A proline surrounded by acidic residues marked this site on a bacterial CENP-V/GFA domain-containing protein.

Target sequence: MGKLIKGGCLCKKIRYKACAEPKWISICHCRMCQKAYGNTSATFVAFDAGQLEFTSGLPKYFQSSEIAKRGFCSECGSPIVFSYQSVDAVFIGTLDDPENWQPNGVHLGIESQIPWDIIHDDLPQHRTEDDPDFIAAGSK

Starting minibinder, 80 residues: QSKKERVRRANERYTRRSKRVSERLRKEYKKARAEQRAKGSGEENEKALAKIREKYRKKFIKEQLKVKEDHKKDEHKINN

Structure prediction before any mutation:
């Protein structure tokens, strides 16, 4: 049975839900994600087109490439969603219950991993240049 | 059928078409990269690998934009 997944921004003006299991949950260590989100990596919870619905408010978007855009709350600054191809991916930290979800995909952009931010799982690790999907998770 | 059902079907087509493009280009890119790496190593080989990466980045973007434009046409038909 599918779970109802809910989340939103810090100030609660943006709220979303998804009525499907995530397509994947992956971690990107690339420089673009580090700079875009002010963190050592970004963990994405991905949904197929139409599975993510905004129930309150809408993100403001930065078009980061021809096929990718980054949504954030214009009131509080929270990064909310990365949209790329037919995928909408939310940041795991914006979920109401992030502890219920753990990464099951891959680590991307490993060439830029911060050395003290140690990976403790056995998930596949990919360099950006070796990534089979060049735009996967929005990394370059 | 309802507007919601037509939207759902359009989103499923978009997802399938986008996935098919990605899978085909991933296979082509992997093959091209492997053939180039078999030719050696060093700076000239790295430059050639970078050109292959850029070629496939452009192909990926072009083909995914086409899929997205077709999806926009589907959305327009539903709203009329």
């Amino acid at each position: 049975m599918g779970k109802l997944i809910k989340g939103g921004c810090l100030c609660k003006k943006i709220r979303y839900k998804a009525c499907a299991e995530p397509k994947w949950i992956s971690i990107c260590h690339c420089r673009m994600c580090q700079k875009a989100y002010g963190n050592t990596s970004a963990t994405f919870v991905a949904f197929d087109a139409g599975q993510l619905e905004f129930t309150s408010g809408l993100p403001k978007y930065f078009q980061s490439s021809e096929i990718a855009k980054r949504g954030f709350c214009s009131e509080c600054g929270s990064p909310i969603v990365f949209s790329y191809q037919s995928v909408d991916a939310v940041f795991i930290g914006t979920l109401d219950d992030p502890e219920n979800w753990q990464p099951n995909g891959v680590h991307l952009g490993i060439e830029s991993q911060i050395p003290w931010d140690i990976i403790h799982d056995d998930l596949p690790q990919h360099r950006t240049e070796d990534d089979p999907d060049f735009i996967a998770a929005g990394s370059k | 059928q309802s507007k919601k059902e037509r939207v759902r079907r359009a989103n499923e087509r978009y997802t399938r078409r986008s996935k098919r493009v990605s899978e085909r280009l991933r296979k082509e890119y992997k093959k091209a990269r492997a053939e180039q790496r078999a030719k050696g190593s060093g700076e000239e080989n790295e430059k050639a690998l970078a050109k292959i990466r850029e070629k496939y980045r452009k192909k990926f973007i072009k083909e995914q934009l086409k899929v997205k434009e077709d999806h926009k046409k589907d959305e327009h038909k539903i709203n009329n």

All structures, and the direction of every change in binding, were computed predictions that no measurement confirmed.

That proline, target P132, lay beside E129, D130, D131 and D133. The binder's first helix ran from the target loops bearing A49 and Q85 to this acidic stretch, while its second also reached target E66 and I67. Each mutant was made from, and compared with, the best binder so far, called the parent.

## Mutant 1: positions 22 and 30

S to N at position 22, with K to M at position 30, had a strongly negative predicted effect. In the first helix, S22 had hydrogen-bonded to target Q85, while K30 had no lasting contact. The mutant could not be placed reliably. The longer asparagine may have fitted poorly, but neither substitution was tested alone.

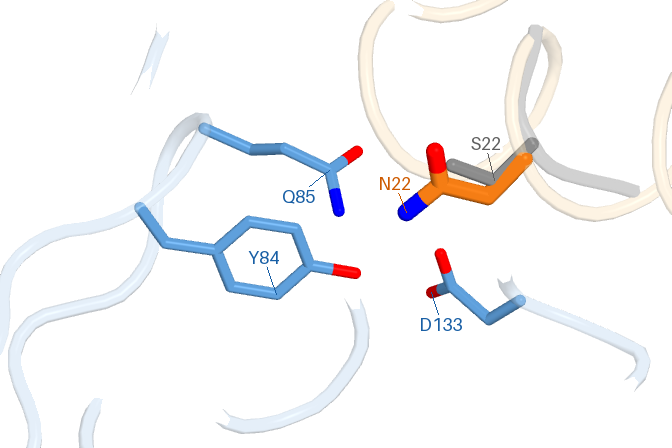
S to N at position 22, overlaid on the parent's pose near target Y84, Q85 and D133, with the old side chain gray, the new orange and target residues blue. Here and below, any dashes link polar atoms that lie close in one sampled model; the discussion ignores those that don't recur across predictions.

## Mutant 2: positions 11 and 53

For N to S at position 11 and R to Y at position 53, the predicted effect was sharply negative. N11 had rested against target A49, and R53, in the second helix, against target E129. No dependable pose remained. Either shortening the first side chain or removing a positive charge near the glutamate could have been responsible.

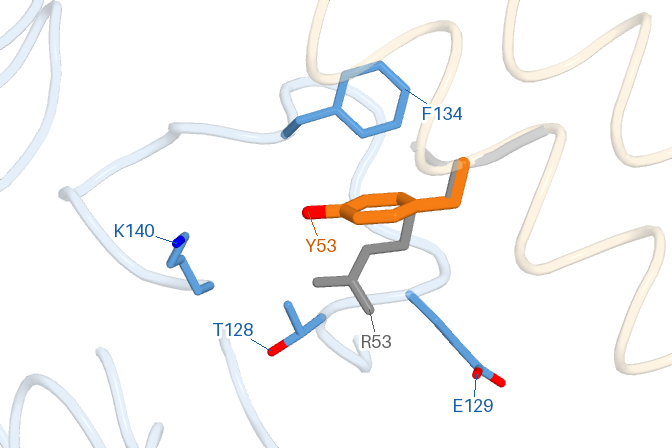
R to Y at position 53, overlaid on the parent's pose near target E129 and F134.

## Mutant 3: position 14

Y to S at position 14 gave a large negative predicted effect. This first-helix tyrosine had covered target A49 and S86 and hydrogen-bonded to the backbone of target Q85. With serine the binder's placement became uncertain, probably because so short a side chain could not span those loops.

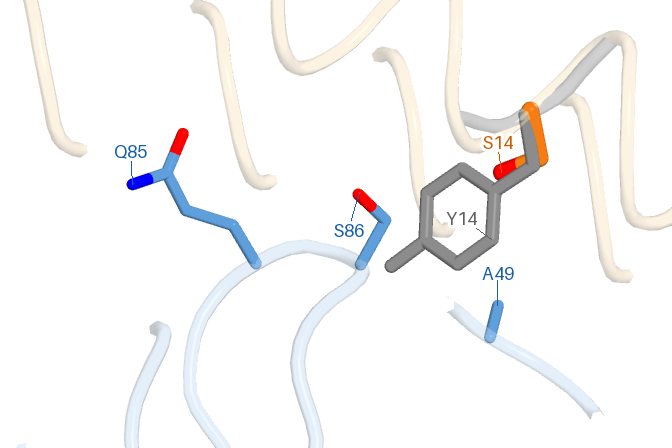
Y to S at position 14, overlaid on the parent's pose near target A49, Q85 and S86.

## Mutant 4: positions 4 and 60

K to E at position 4 and F to A at position 60 had a positive predicted effect, and both were carried forward. Position 4 had no stable contact either way. In the second helix, F60 had touched target I67, Y84, Q85 and D133, whereas A60 met only target P132. Binder R26 also left that proline, and binder Q64 lost its hydrogen bond to target Q85. These losses did not explain the gain, though the ring may have crowded the site.

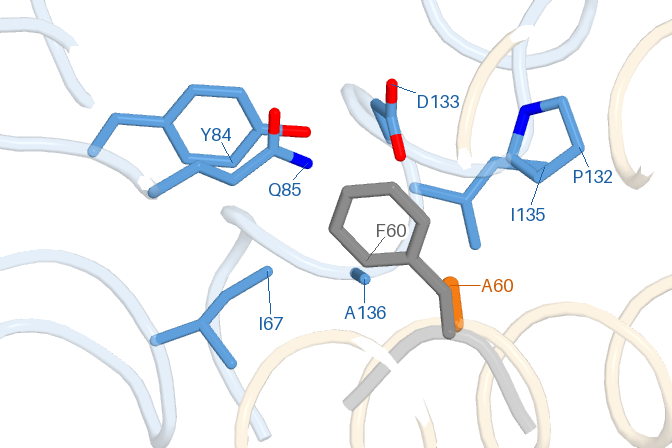
F to A at position 60, with target I67, Y84, Q85, P132 and D133.

## Mutant 5: positions 12 and 50

The predicted effect of E to R at position 12 with A to E at position 50 was negative. Neither position steadily engaged the target before or after, but binder R53 lost a salt bridge to target E129. Possibly E50, about a helical turn away, competed for the arginine.

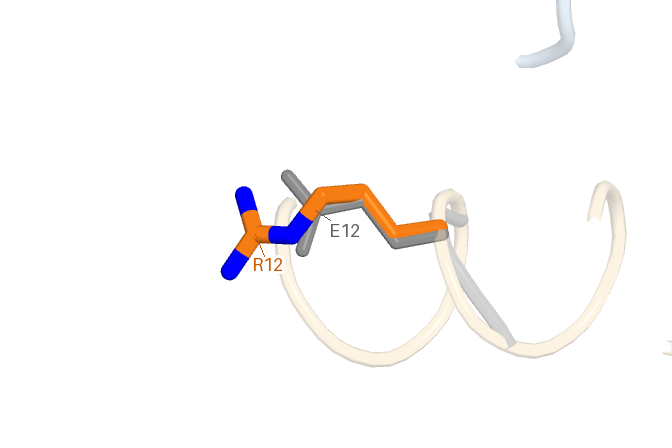
E to R at position 12, with no target residue near enough to draw.

## Mutant 6: position 14

Changing Y to N at position 14 was strongly negative in predicted effect. No credible pose replaced the one in which tyrosine met target A49, Q85 and S86. As with serine, a small polar group apparently could not stand in for the ring.

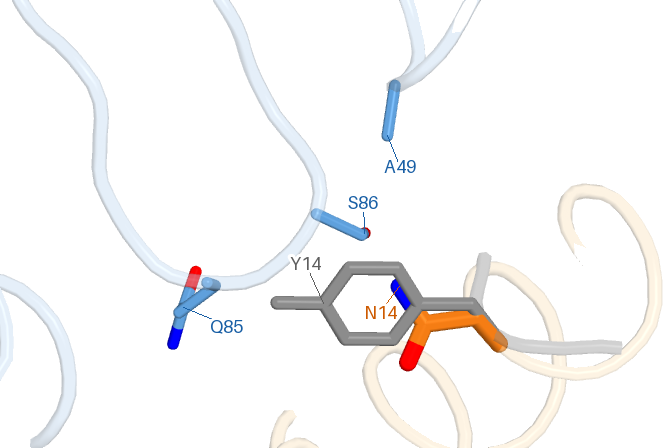
Y to N at position 14, with target A49, Q85 and S86.

## Mutant 7: position 29

Y to R at position 29 had a negative predicted effect. From the first helix, Y29 had lain across target E129, D130, P132 and I135, hydrogen-bonding to the E129 backbone. Arginine held no lasting contact, and the binder sat differently. A complementary charge seemed a poor exchange for the ring's fit.

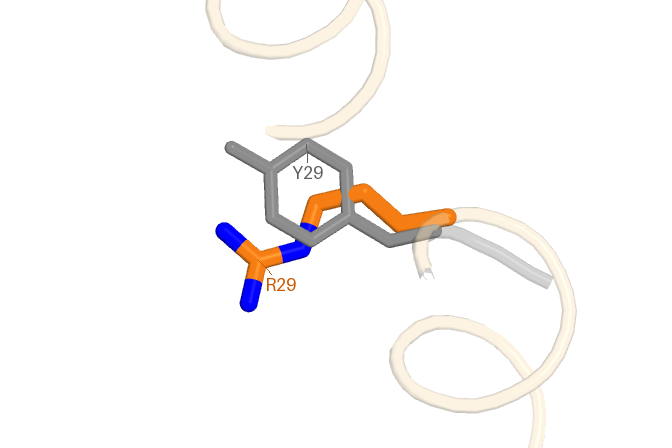
Y to R at position 29, with the parent overlaid on the mutant's pose and no target residue near enough to draw.

## Mutant 8: positions 25 and 64

Together, L to A at position 25 and Q to L at position 64 produced a large negative predicted effect. L25 had grazed target P132, and Q64 had leaned on target Q85. The mutant had no trustworthy placement, perhaps because the proline lost some cover or the target glutamine lost a polar neighbor.

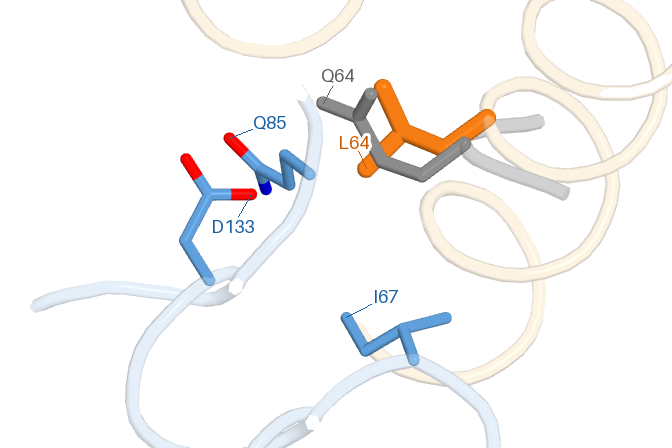
Q to L at position 64, overlaid on the parent's pose near target I67, Q85 and D133.

## Mutant 9: positions 14 and 19

With Y to F at position 14 and K to D at position 19, the predicted effect was positive, making this the parent. F14 gave up tyrosine's hydrogen bond but kept a ring against target Q85 and S86. Where K19 had lacked a partner, D19 formed a salt bridge to target K23, despite the like charge of target D48 nearby. Binder Q64 gained a backbone hydrogen bond with target Q85, while binder R53 lost its bridge to target E129. The new charge pair plausibly helped, although its share was not isolated.

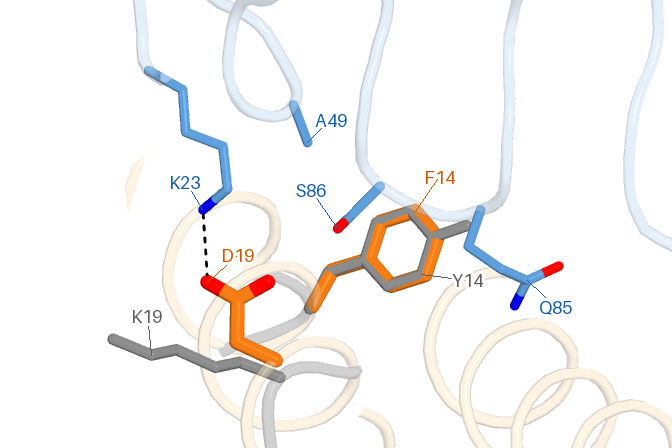
Y to F at position 14 and K to D at position 19, with target K23, A49, Q85 and S86.

## Mutant 10: positions 29 and 37

Y to D at position 29 plus R to A at position 37 had a markedly negative predicted effect. Y29 had covered the acidic stretch, whereas R37 had only brushed target E129. No reliable pose emerged. Both substitutions made the binder more negative there, so repulsion may have compounded the loss of the ring.

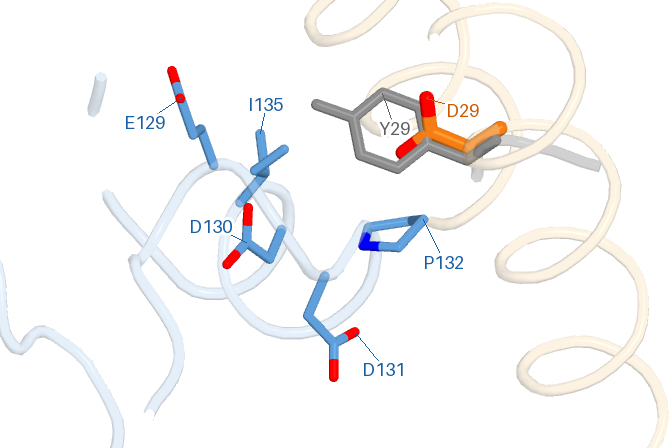
Y to D at position 29, overlaid on the parent's pose near target E129, D130 and P132.

## Mutant 11: positions 29 and 65

Pairing Y to I at position 29 with L to F at position 65 gave a strongly negative predicted effect. The parent had set Y29 against target P132 and its neighbors, and L65 against target I67; the mutant's position was unresolved. Lost tyrosine contacts, added bulk in the second helix, or both could have contributed.

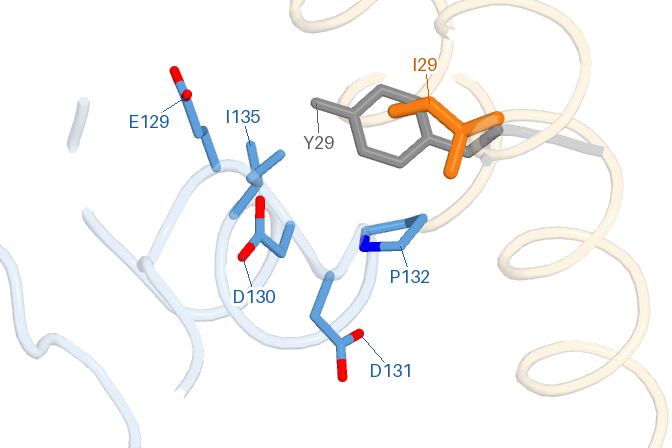
Y to I at position 29, overlaid on the parent's pose near target E129, P132 and I135.

## Mutant 12: position 68

K to M at position 68 was positive in predicted effect and was kept. The second-helix lysine had scarcely reached target Q85, whereas methionine settled against both Q85 and target I67. A flexible, nonpolar side chain likely suited the isoleucine better. Binder S22 also gained a hydrogen bond to target Q85 as binder Q64 lost its backbone one.

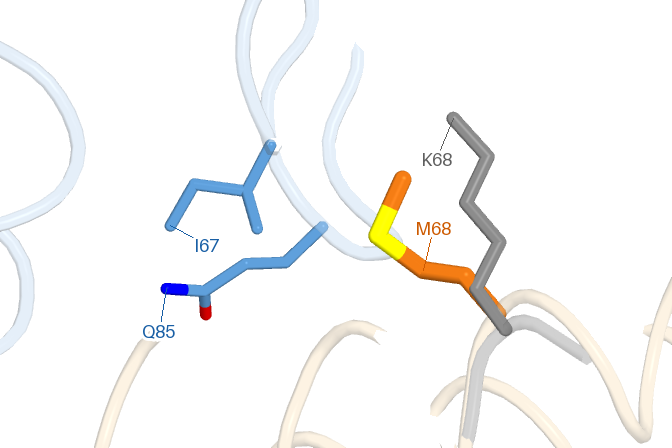
K to M at position 68, with target I67 and Q85.

## Mutant 13: position 29

In this parent, Y to R at position 29 had a large negative predicted effect. Tyrosine had still spanned target E129, D130, P132 and I135, and this time arginine yielded no convincing pose. Shape again appeared to matter more than charge.

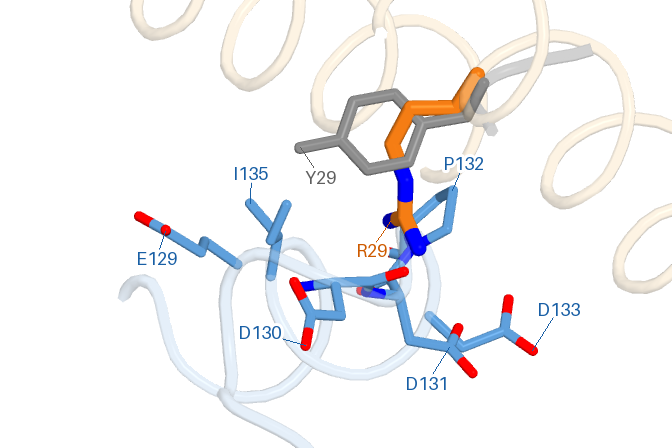
Y to R at position 29, overlaid on the parent's pose near target E129, D130, P132 and I135.

## Mutant 14: position 33

The predicted effect of R to V at position 33 was roughly neutral, so the parent stayed. Valine lost the first-helix arginine's packing, salt bridge and backbone hydrogen bond with target E129. Binder R53 gained contact with that glutamate, which may have compensated.

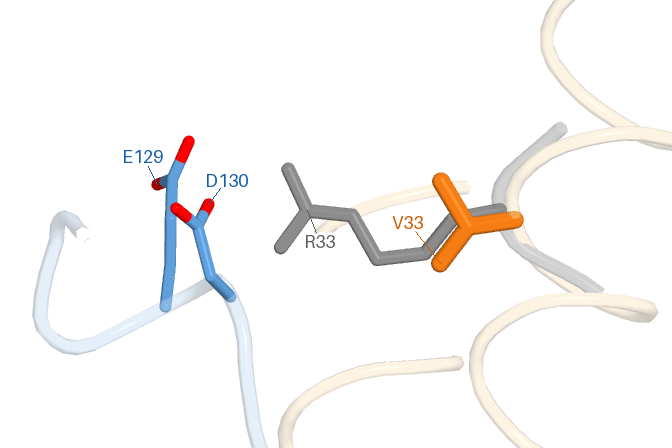
R to V at position 33, with target E129 and D130.

## Mutant 15: position 60

A to V at position 60 brought a positive predicted effect and a new parent. Valine kept alanine's contact with target P132 and added target A136. Binder Y29, R53 and Q64 gained packing against target D131, E129 and I67, respectively, while binder F14, Y56 and I61 lost it against target Q85, P132 and A136. Valine probably filled space that alanine left open, without phenylalanine's bulk.

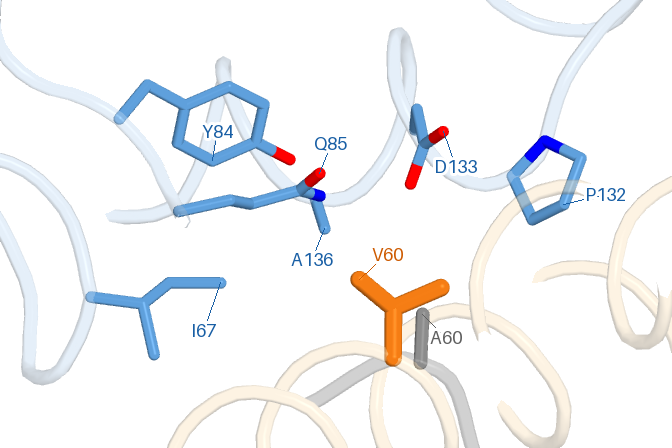
A to V at position 60, with target I67, P132 and A136.

## Mutant 16: position 29

On its own, Y to I at position 29 had a negative predicted effect. Isoleucine retained only target P132, giving up the broader packing and the hydrogen bond to target E129. Neighboring contacts rearranged, and binder R53 lost its hold on that glutamate. Hydrophobicity alone seemed insufficient here.

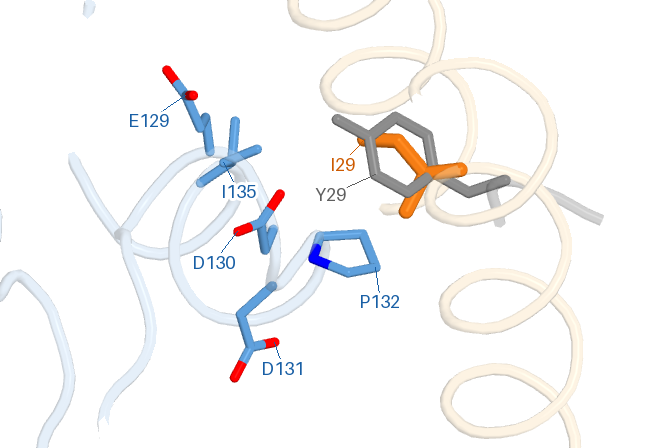
Y to I at position 29, with target E129, D130, D131, P132 and I135.

## Mutant 17: positions 14 and 19

For F to M at position 14 with D to N at position 19, the predicted effect was negative. M14 kept target S86 but lost target A49. N19 avoided the like charge of target D48 but reduced the salt bridge with target K23 to a glancing touch. Either loss might have accounted for the result.

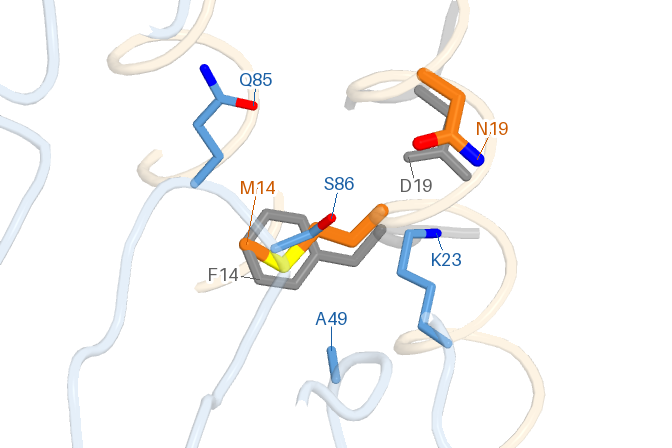
F to M at position 14 and D to N at position 19, with target K23, A49, Q85 and S86.

## What the predictions favored

Mutant 15 was the best design, with predicted binding far better than at the start. It carried E4, F14, D19, V60 and M68.

Final sequence: QSKEERVRRANERFTRRSDRVSERLRKEYKKARAEQRAKGSGEENEKALAKIREKYRKKVIKEQLKVMEDHKKDEHKINN

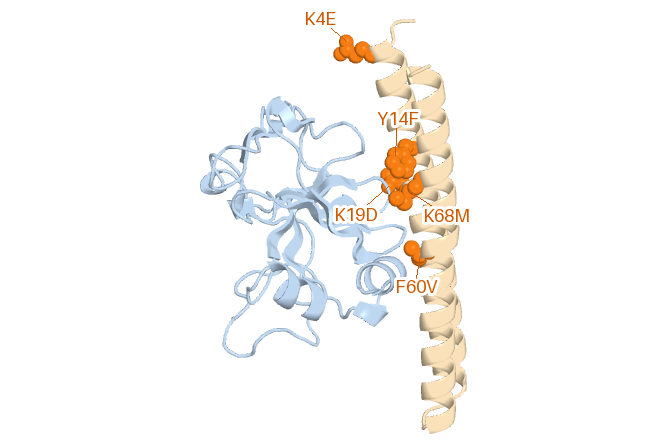
The final complex, with the target pale blue, the binder pale orange and side chains that differ from the start as orange spheres.

The predictions favored aromatic anchors on the binder's first helix: phenylalanine or tyrosine at position 14 over target A49 and S86, and tyrosine at position 29 across target P132 and its acidic neighbors. On the second helix they favored a compact nonpolar residue at position 60 and methionine at position 68, beside target I67. Aspartate at position 19, facing target K23, looked useful but was never tested alone.

Binder arginines 26, 33, 37 and 53 paired with the acidic stretch, although R33 appeared dispensable. Polar S22 and Q64 faced target Q85, and nonpolar I61 and L65 covered target I67, but their individual worth remained unknown. The predictions argued most clearly against small polar residues at position 14 and against replacing Y29 with a charged or aliphatic side chain.